Engineer: The target is a peptidase M15 family protein from Rickettsieae, possibly a single domain of it: MYKKLSRKYYIPYFTHSELACKQTGKIVLAEGFAEKLIELRNIFGKSMPVVSGCRTREYNTKIKGAKNSFHIYDYPHHSGKGCCAVDIATTDSNYRGNLTALAWSLGWSVGIHKNFLHIDRRIDYTTSNQIMFLYD

The starting binder is a nanobody, numbered sequentially along its chain: QVQLVESGGGLVQAGGSLRLSCAASGSIFSSFAMGWYRQAPGKQRELVATIISGGNTFYADSVKGRFTISRDNAKNTVYLQMNSLKPEDTAVYYCRHLFLRRKTFLDYWGQGTQVTVSS

A model of the two together, with the target as the first chain:
Amino acid sequence: MYKKLSRKYYIPYFTHSELACKQTGKIVLAEGFAEKLIELRNIFGKSMPVVSGCRTREYNTKIKGAKNSFHIYDYPHHSGKGCCAVDIATTDSNYRGNLTALAWSLGWSVGIHKNFLHIDRRIDYTTSNQIMFLYD
Amino acid sequence: QVQLVESGGGLVQAGGSLRLSCAASGSIFSSFAMGWYRQAPGKQRELVATIISGGNTFYADSVKGRFTISRDNAKNTVYLQMNSLKPEDTAVYYCRHLFLRRKTFLDYWGQGTQVTVSS
């Protein structure tokens, strides 16, 4: 359970439907996550289409996501008590490379898939270092 | 093994300019990104500028229009031209080289160079 500022939650650049859980329609972001996402978007300077944001634990399991996915907002497994990950649609290699490099440079963990880039702020909410991984 | 050596720091009056250099030596891999970071006393290290292997650059908002990152691949060197310096730019500046090898970033940092901007 968590929300950023108020019941009418607004994040520049990103729509409600992009960030909301596909199962519940809810947005619950880890404290401070929205600010980091906005920072990245400002510096990157290009559209970042979100294809997955918040997930319930149930929905995450249904889509075969990782057990302690940083998309999960309704089951506490880190200090942020909310979603601190987004998946960004990418099919262009140049876009993917640039966003990967910038996100990593700003402290994000990065998962690379042929159709999307997973980015998360685990460094802010756990003792984990940044990690990079590939989907397959 | 890669070693990074920064140079060009020092004391400068507000409104002045400095040019930082960071030369890489040793076993050089294909660069993924090169960058400059800074850390002021009592603050966390922050990104100042980065240049990606394709030539694209990114800047922190606080330095846009005043700082320019560039590189010389023949010399394995990255530069930061700092113009219109402000007291708020006072910090230790670190260079960073990121190499991507398979699925792992090889992440190297320099020792830092002090930049002090007097009012």

Analyst: All structures and binding effects here are predictions from computer-modelled interfaces, not measurements.

Engineer: What does leucine in place of Phe32, in the binder's CDR1, do?

Analyst: Predicted affinity is about unchanged. The phenylalanine rests against target Thr100 and Ala101, while the smaller leucine only grazes Ala101, a loss this design seems to tolerate. The starting nanobody remains the current lead.

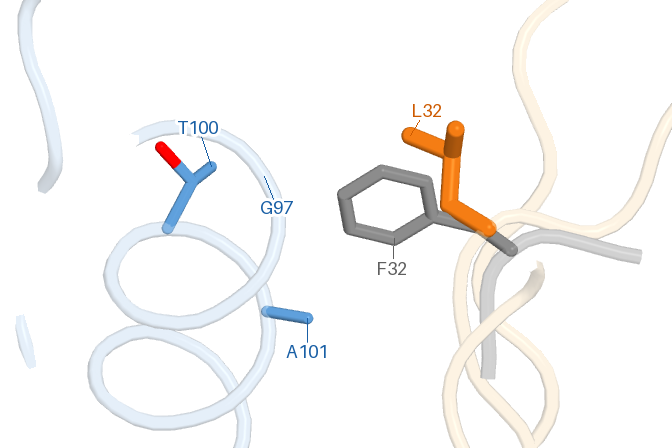
Leucine in place of binder Phe32, near target Gly97, Thr100 and Ala101, with the old side chain gray, the new one orange and target residues blue. The close-ups each come from a single predicted structure, whose polar contacts are dashed; the discussion ignores those that don't recur across predictions.

Engineer: And aspartate in place of Phe58, in CDR2?

Analyst: That is predicted to destabilize the complex severely. The ring covers target Ile43, Phe44, Asn98 and Leu102, a mostly hydrophobic helical patch. With aspartate, no reliable binding arrangement emerges, probably because a short, charged side chain is costly to bury there.

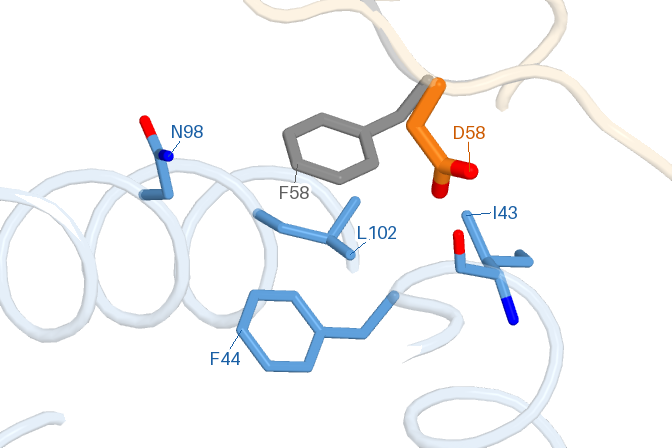
Aspartate in place of binder Phe58, overlaid on the earlier pose, with target Ile43, Phe44, Asn98 and Leu102.

Engineer: What about tyrosine in place of Thr50, also in CDR2, with methionine in place of Phe58?

Analyst: The modelled interface deteriorates sharply, and the binder's placement becomes uncertain. Thr50 only brushes target Leu102 and Ser105, so tyrosine may be too bulky for the gap. But the ring at 58 goes too, and this candidate cannot separate the two effects.

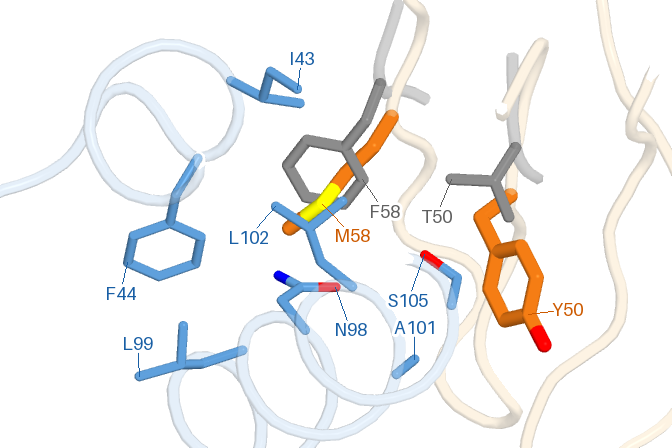
Tyrosine and methionine in place of binder Thr50 and Phe58, with target Ile43, Phe44, Asn98, Leu99, Ala101, Leu102 and Ser105.

Engineer: How does serine in place of Asn56, in CDR2, fare?

Analyst: The modelled interface is about as good as before. Asparagine lightly touches target Asn94 and Asn98. Serine hydrogen-bonds to Asn98, and binder Tyr37 gains a hydrogen bond to target Ser105. New bonds can merely replace bonds to water, which may explain the lack of benefit. Asn56 stays.

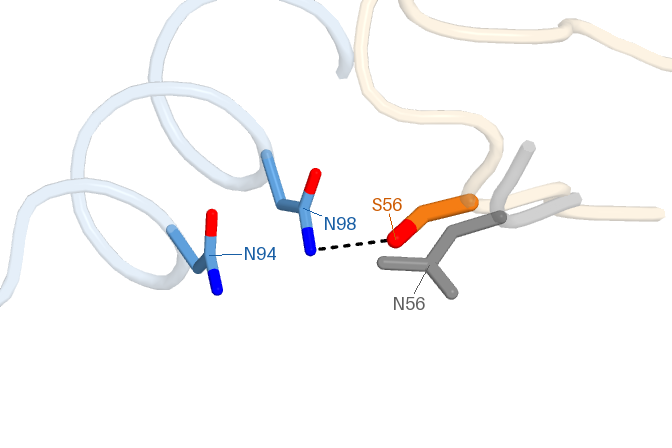
Serine in place of binder Asn56, beside target Asn94 and Asn98.

Engineer: Suppose we have histidine in place of Ile52, in CDR2, and serine in place of Leu100, in CDR3?

Analyst: Predicted affinity decreases steeply, with no dependable pose. Ile52 sits against target Ala101, whereas binder Leu100 makes no consistent contact. Histidine might crowd the target helix, or serine might alter the loop, and either could be responsible.

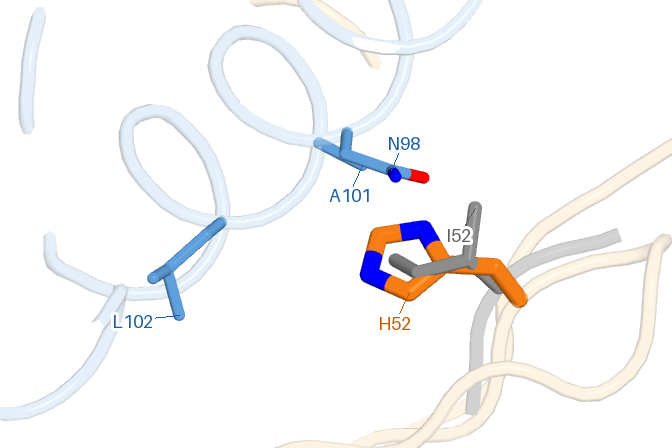
Histidine in place of binder Ile52, superimposed on the earlier pose, with target Asn98, Ala101 and Leu102.

Engineer: What does methionine in place of Phe58 do alone?

Analyst: It is predicted to destabilize the complex. Methionine keeps contact with target Ile43 and Leu102 but loses Phe44 and Asn98. It does less harm than aspartate, suggesting that hydrophobicity helps but a broad ring covers the patch better. Tyr50 probably added to the damage in the earlier pair.

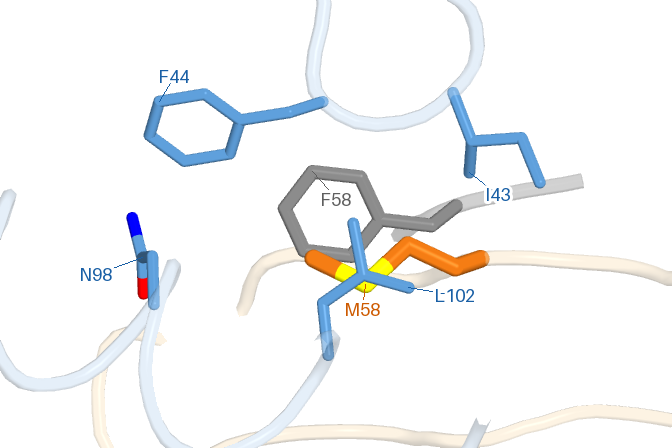
Methionine in place of binder Phe58, with target Ile43, Phe44, Asn98 and Leu102.

Engineer: How about threonine in place of Ile52, plus isoleucine in place of Leu98, in CDR3?

Analyst: Predicted affinity increases. Position 52 trades its contact with target Ala101 for packing and a hydrogen bond with target Asn98, whose amide suits a hydroxyl partner. Binder Ile98 lies against target Trp104, as leucine does. The new bond is a plausible cause, though neither mutation is isolated. Both carry forward in the current lead.

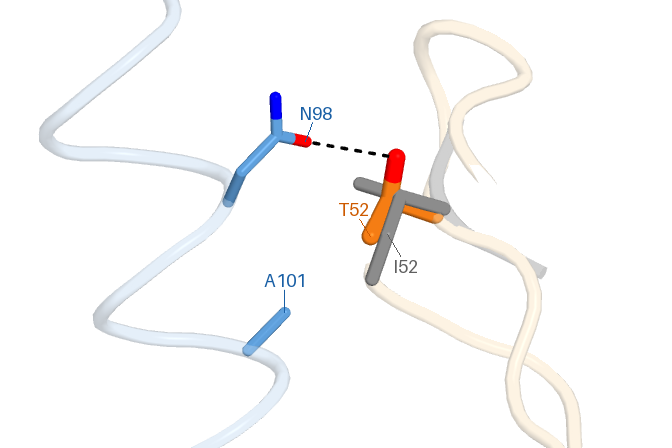
Threonine in place of binder Ile52, near target Asn98 and Ala101.

Engineer: What follows from tyrosine in place of Phe105, in CDR3?

Analyst: The modelled interface deteriorates badly. In the current lead, this ring nestles against target Trp104 and Met132. Tyrosine adds only a hydroxyl, yet the binder cannot be placed with confidence. Perhaps that group lacks room or a polar partner.

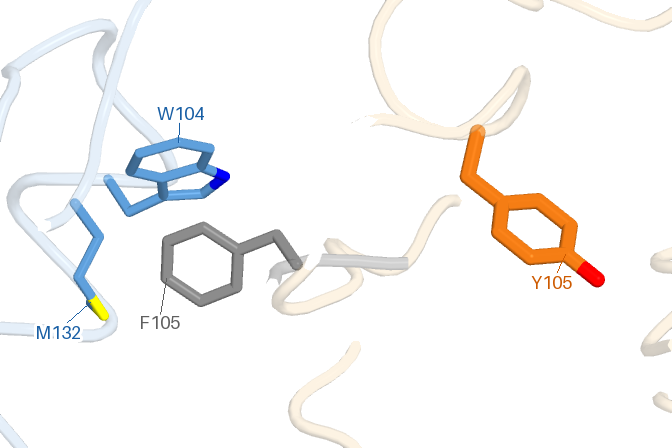
Tyrosine in place of binder Phe105, set onto the earlier pose, with target Trp104 and Met132.

Engineer: And histidine in place of Thr50, together with lysine in place of Ile98?

Analyst: The pair is predicted to destabilize the complex greatly, and the binder shifts. His50 reaches target Ile43, Leu102 and Leu106 and hydrogen-bonds to Ser105, while Lys98 meets Leu106 instead of Trp104. Binder Phe32, Leu47 and Thr52 find new partners, but Phe32 leaves target Thr100 and Ala101, and binder Tyr37 loses its bond to the Ser105 backbone. The new contacts apparently cannot replace the original fit.

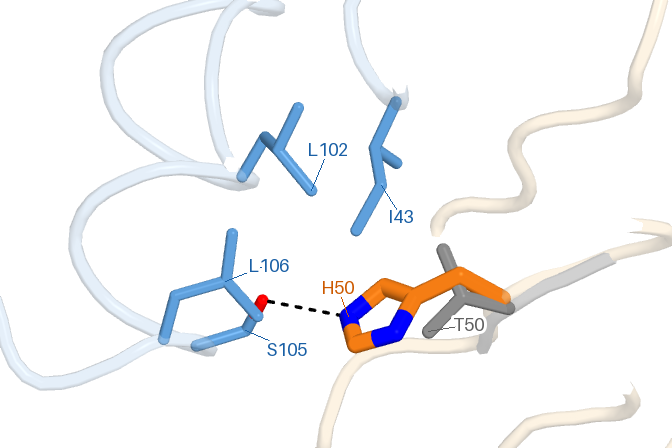
Histidine in place of binder Thr50, with the old binder overlaid on the new pose, beside target Ile43, Leu102, Ser105 and Leu106.

Engineer: What about glutamate in place of Asp107, in CDR3?

Analyst: Predicted affinity decreases sharply, and no convincing pose remains. Asp107 hydrogen-bonds to target Trp104. Glutamate keeps the charge but is one carbon longer, so the geometry of that bond probably matters.

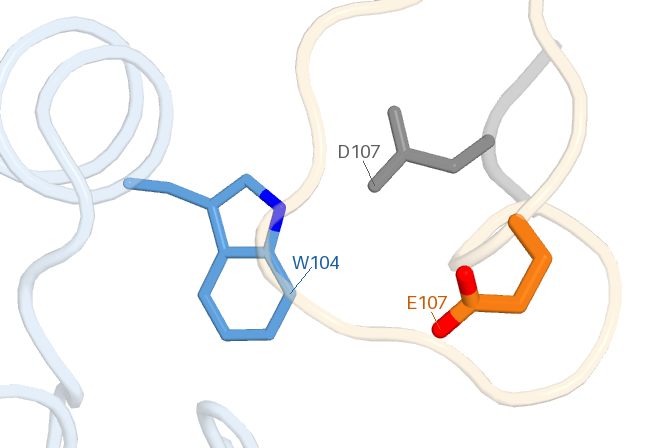
Glutamate in place of binder Asp107, overlaid on the earlier pose, with target Trp104.

Engineer: Take proline in place of Phe32, with serine in place of Asp107.

Analyst: The modelled interface deteriorates severely, leaving the docking uncertain. Proline removes the ring facing target Thr100 and Ala101 and constrains the backbone. Serine removes the carboxylate available to Trp104. Either could account for the result.

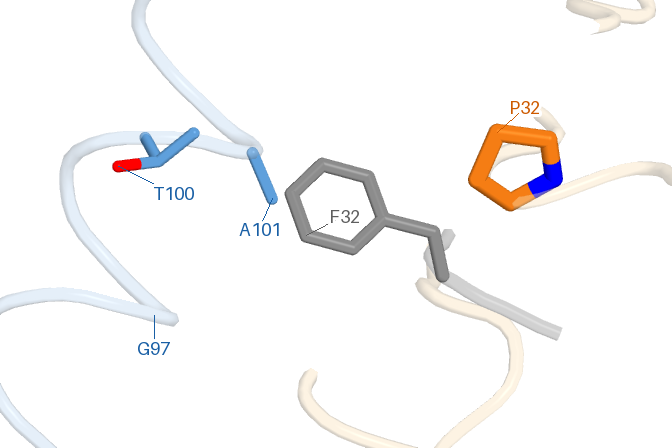
Proline in place of binder Phe32, with target Gly97, Thr100 and Ala101.

Engineer: What happens with methionine in place of Ala33, in CDR1, and glutamate in place of Asp107?

Analyst: This candidate is predicted to destabilize the complex heavily, and it has no reliable pose. Ala33 just skims target Ala101, so methionine might crowd it. However, Glu107 is similarly damaging alone, so we learn little about position 33.

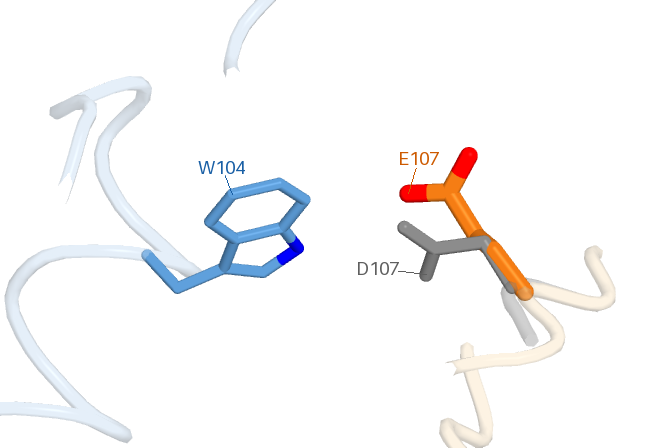
Glutamate in place of binder Asp107, superimposed on the earlier pose, beside target Trp104.

Engineer: And serine in place of Phe29, in CDR1?

Analyst: The modelled interface improves. Neither side chain makes lasting contact with the target. Elsewhere, binder framework residues Tyr37 and Leu47 gain packing against target Ser105, and binder Phe105 reaches target Thr100. The effect looks indirect, perhaps through how CDR1 settles. Ser29 joins the current lead.

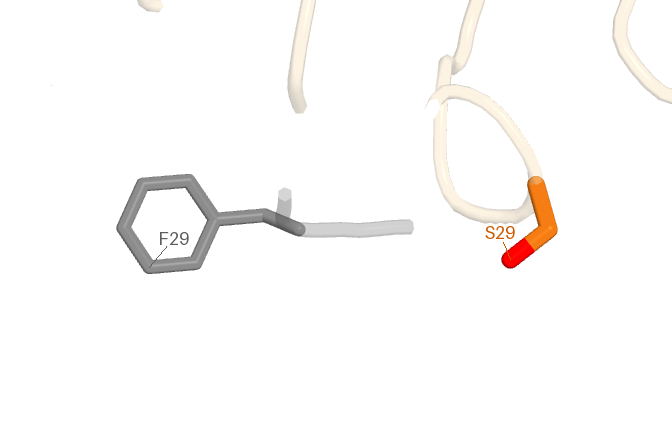
Serine in place of binder Phe29, with the old binder overlaid on the new pose and no target residue close enough to draw.

Engineer: How does proline in place of Phe58 fare alongside serine in place of Asp107?

Analyst: Predicted affinity decreases drastically, and the binder finds no trustworthy position. The candidate gives up both the ring over the target's Ile43 and Phe44 patch and the carboxylate at Trp104. Both positions are sensitive individually, so the blame cannot be divided.

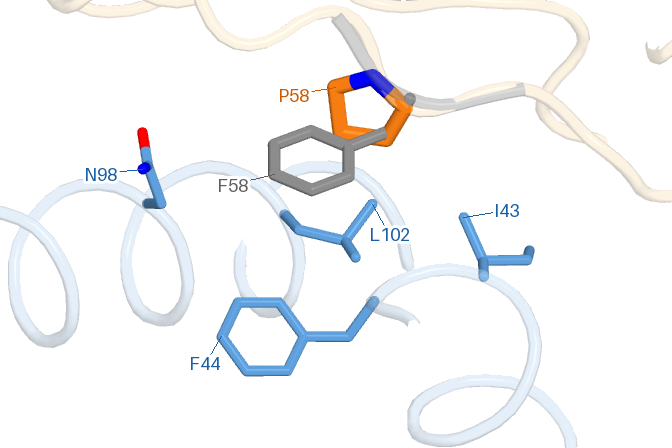
Proline in place of binder Phe58, set onto the earlier pose, with target Ile43, Phe44, Asn98 and Leu102.

Engineer: What does leucine in place of Phe32 do in the current lead?

Analyst: Here it is predicted to destabilize the complex greatly. Leucine keeps target Ala101 but loses Thr100, and the three contacts that arrive with Ser29 all vanish. The same mutation is neutral in the starting design, so this fit seems to depend more on the ring.

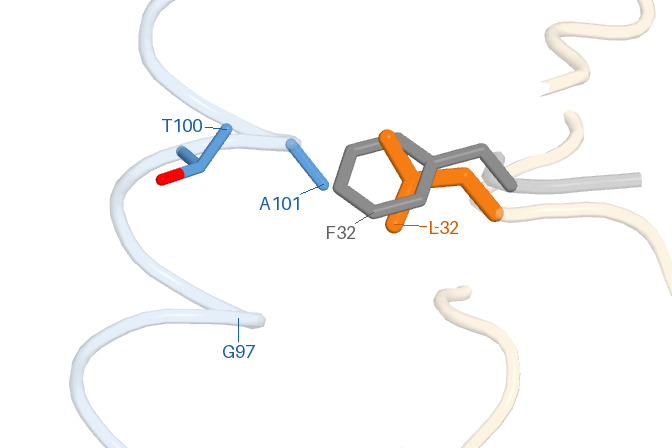
Leucine in place of binder Phe32, next to target Gly97, Thr100 and Ala101.

Engineer: What about leucine in place of Arg96, in CDR3?

Analyst: The modelled interface deteriorates dramatically, with no credible pose. Arginine hydrogen-bonds to the backbone of target Ser105. A leucine side chain cannot donate that bond, which probably removes an anchor.

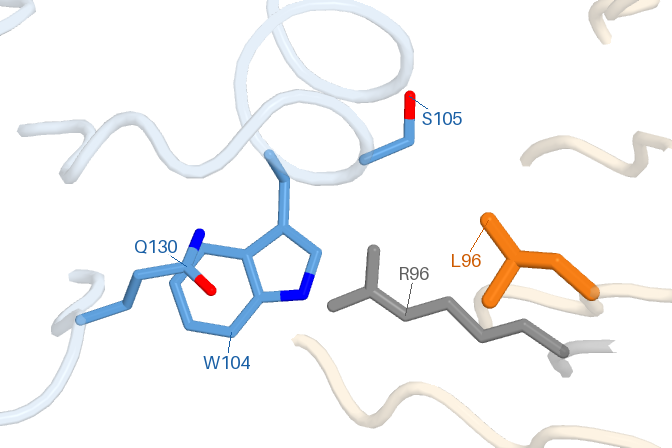
Leucine in place of binder Arg96, with target Trp104, Ser105 and Gln130.

Engineer: And alanine in place of Thr57, in CDR2?

Analyst: Predicted affinity increases. Neither residue touches the target consistently, and binder Leu47 even loses its packing against target Ser105, so the contacts do not explain the gain. Ala57 is kept.

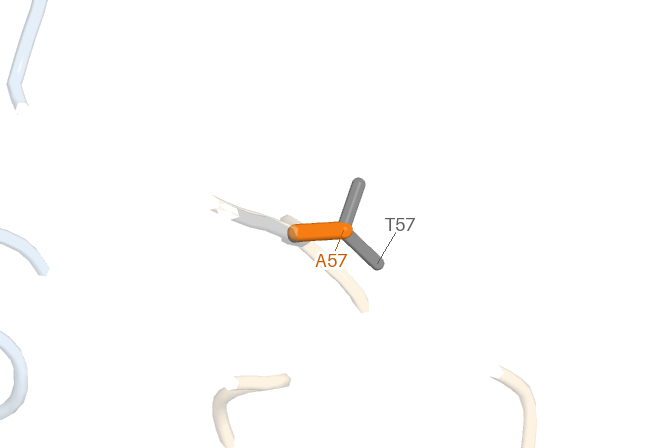
Alanine in place of binder Thr57, with no target residue near enough to show.

Engineer: Which design comes out best overall?

Analyst: The one carrying Ser29, Thr52, Ala57 and Ile98. Its modelled interface is confident, and its predicted affinity is far above that of the start.

Its sequence is: QVQLVESGGGLVQAGGSLRLSCAASGSISSSFAMGWYRQAPGKQRELVATITSGGNAFYADSVKGRFTISRDNAKNTVYLQMNSLKPEDTAVYYCRHIFLRRKTFLDYWGQGTQVTVSS

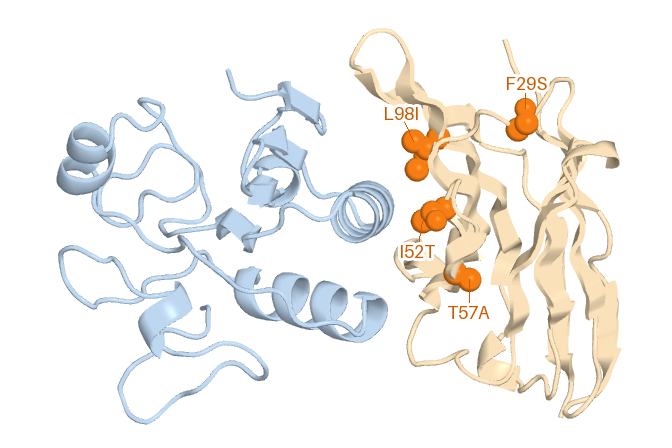
The whole final complex, with the target pale blue, the binder pale orange and side chains that differ from the start as orange spheres.

Engineer: So what does this target want from a binder?

Analyst: The predictions favor phenylalanine at three binder positions: 58 over target Ile43, Phe44, Asn98 and Leu102; 32 against Thr100 and Ala101; and 105 against Thr100, Trp104 and Met132. Binder Ile98 adds hydrophobic packing on target Trp104, while Leu47 and Lys103 meet target Leu106 and Leu134, respectively.

They also favor well-placed polar groups: binder Asp107 bonding to target Trp104, Arg96 and Tyr37 to the backbone of target Ser105, and Thr52 and Asn56 to target Asn98. Away from the contacts, the smaller Ser29 and Ala57 are preferred.

They disfavor replacing those rings, even with tyrosine at 105, lengthening Asp107, or making position 96 nonpolar. Bulkier residues at 50 and histidine at 52 also look risky, though that evidence comes only from paired mutations.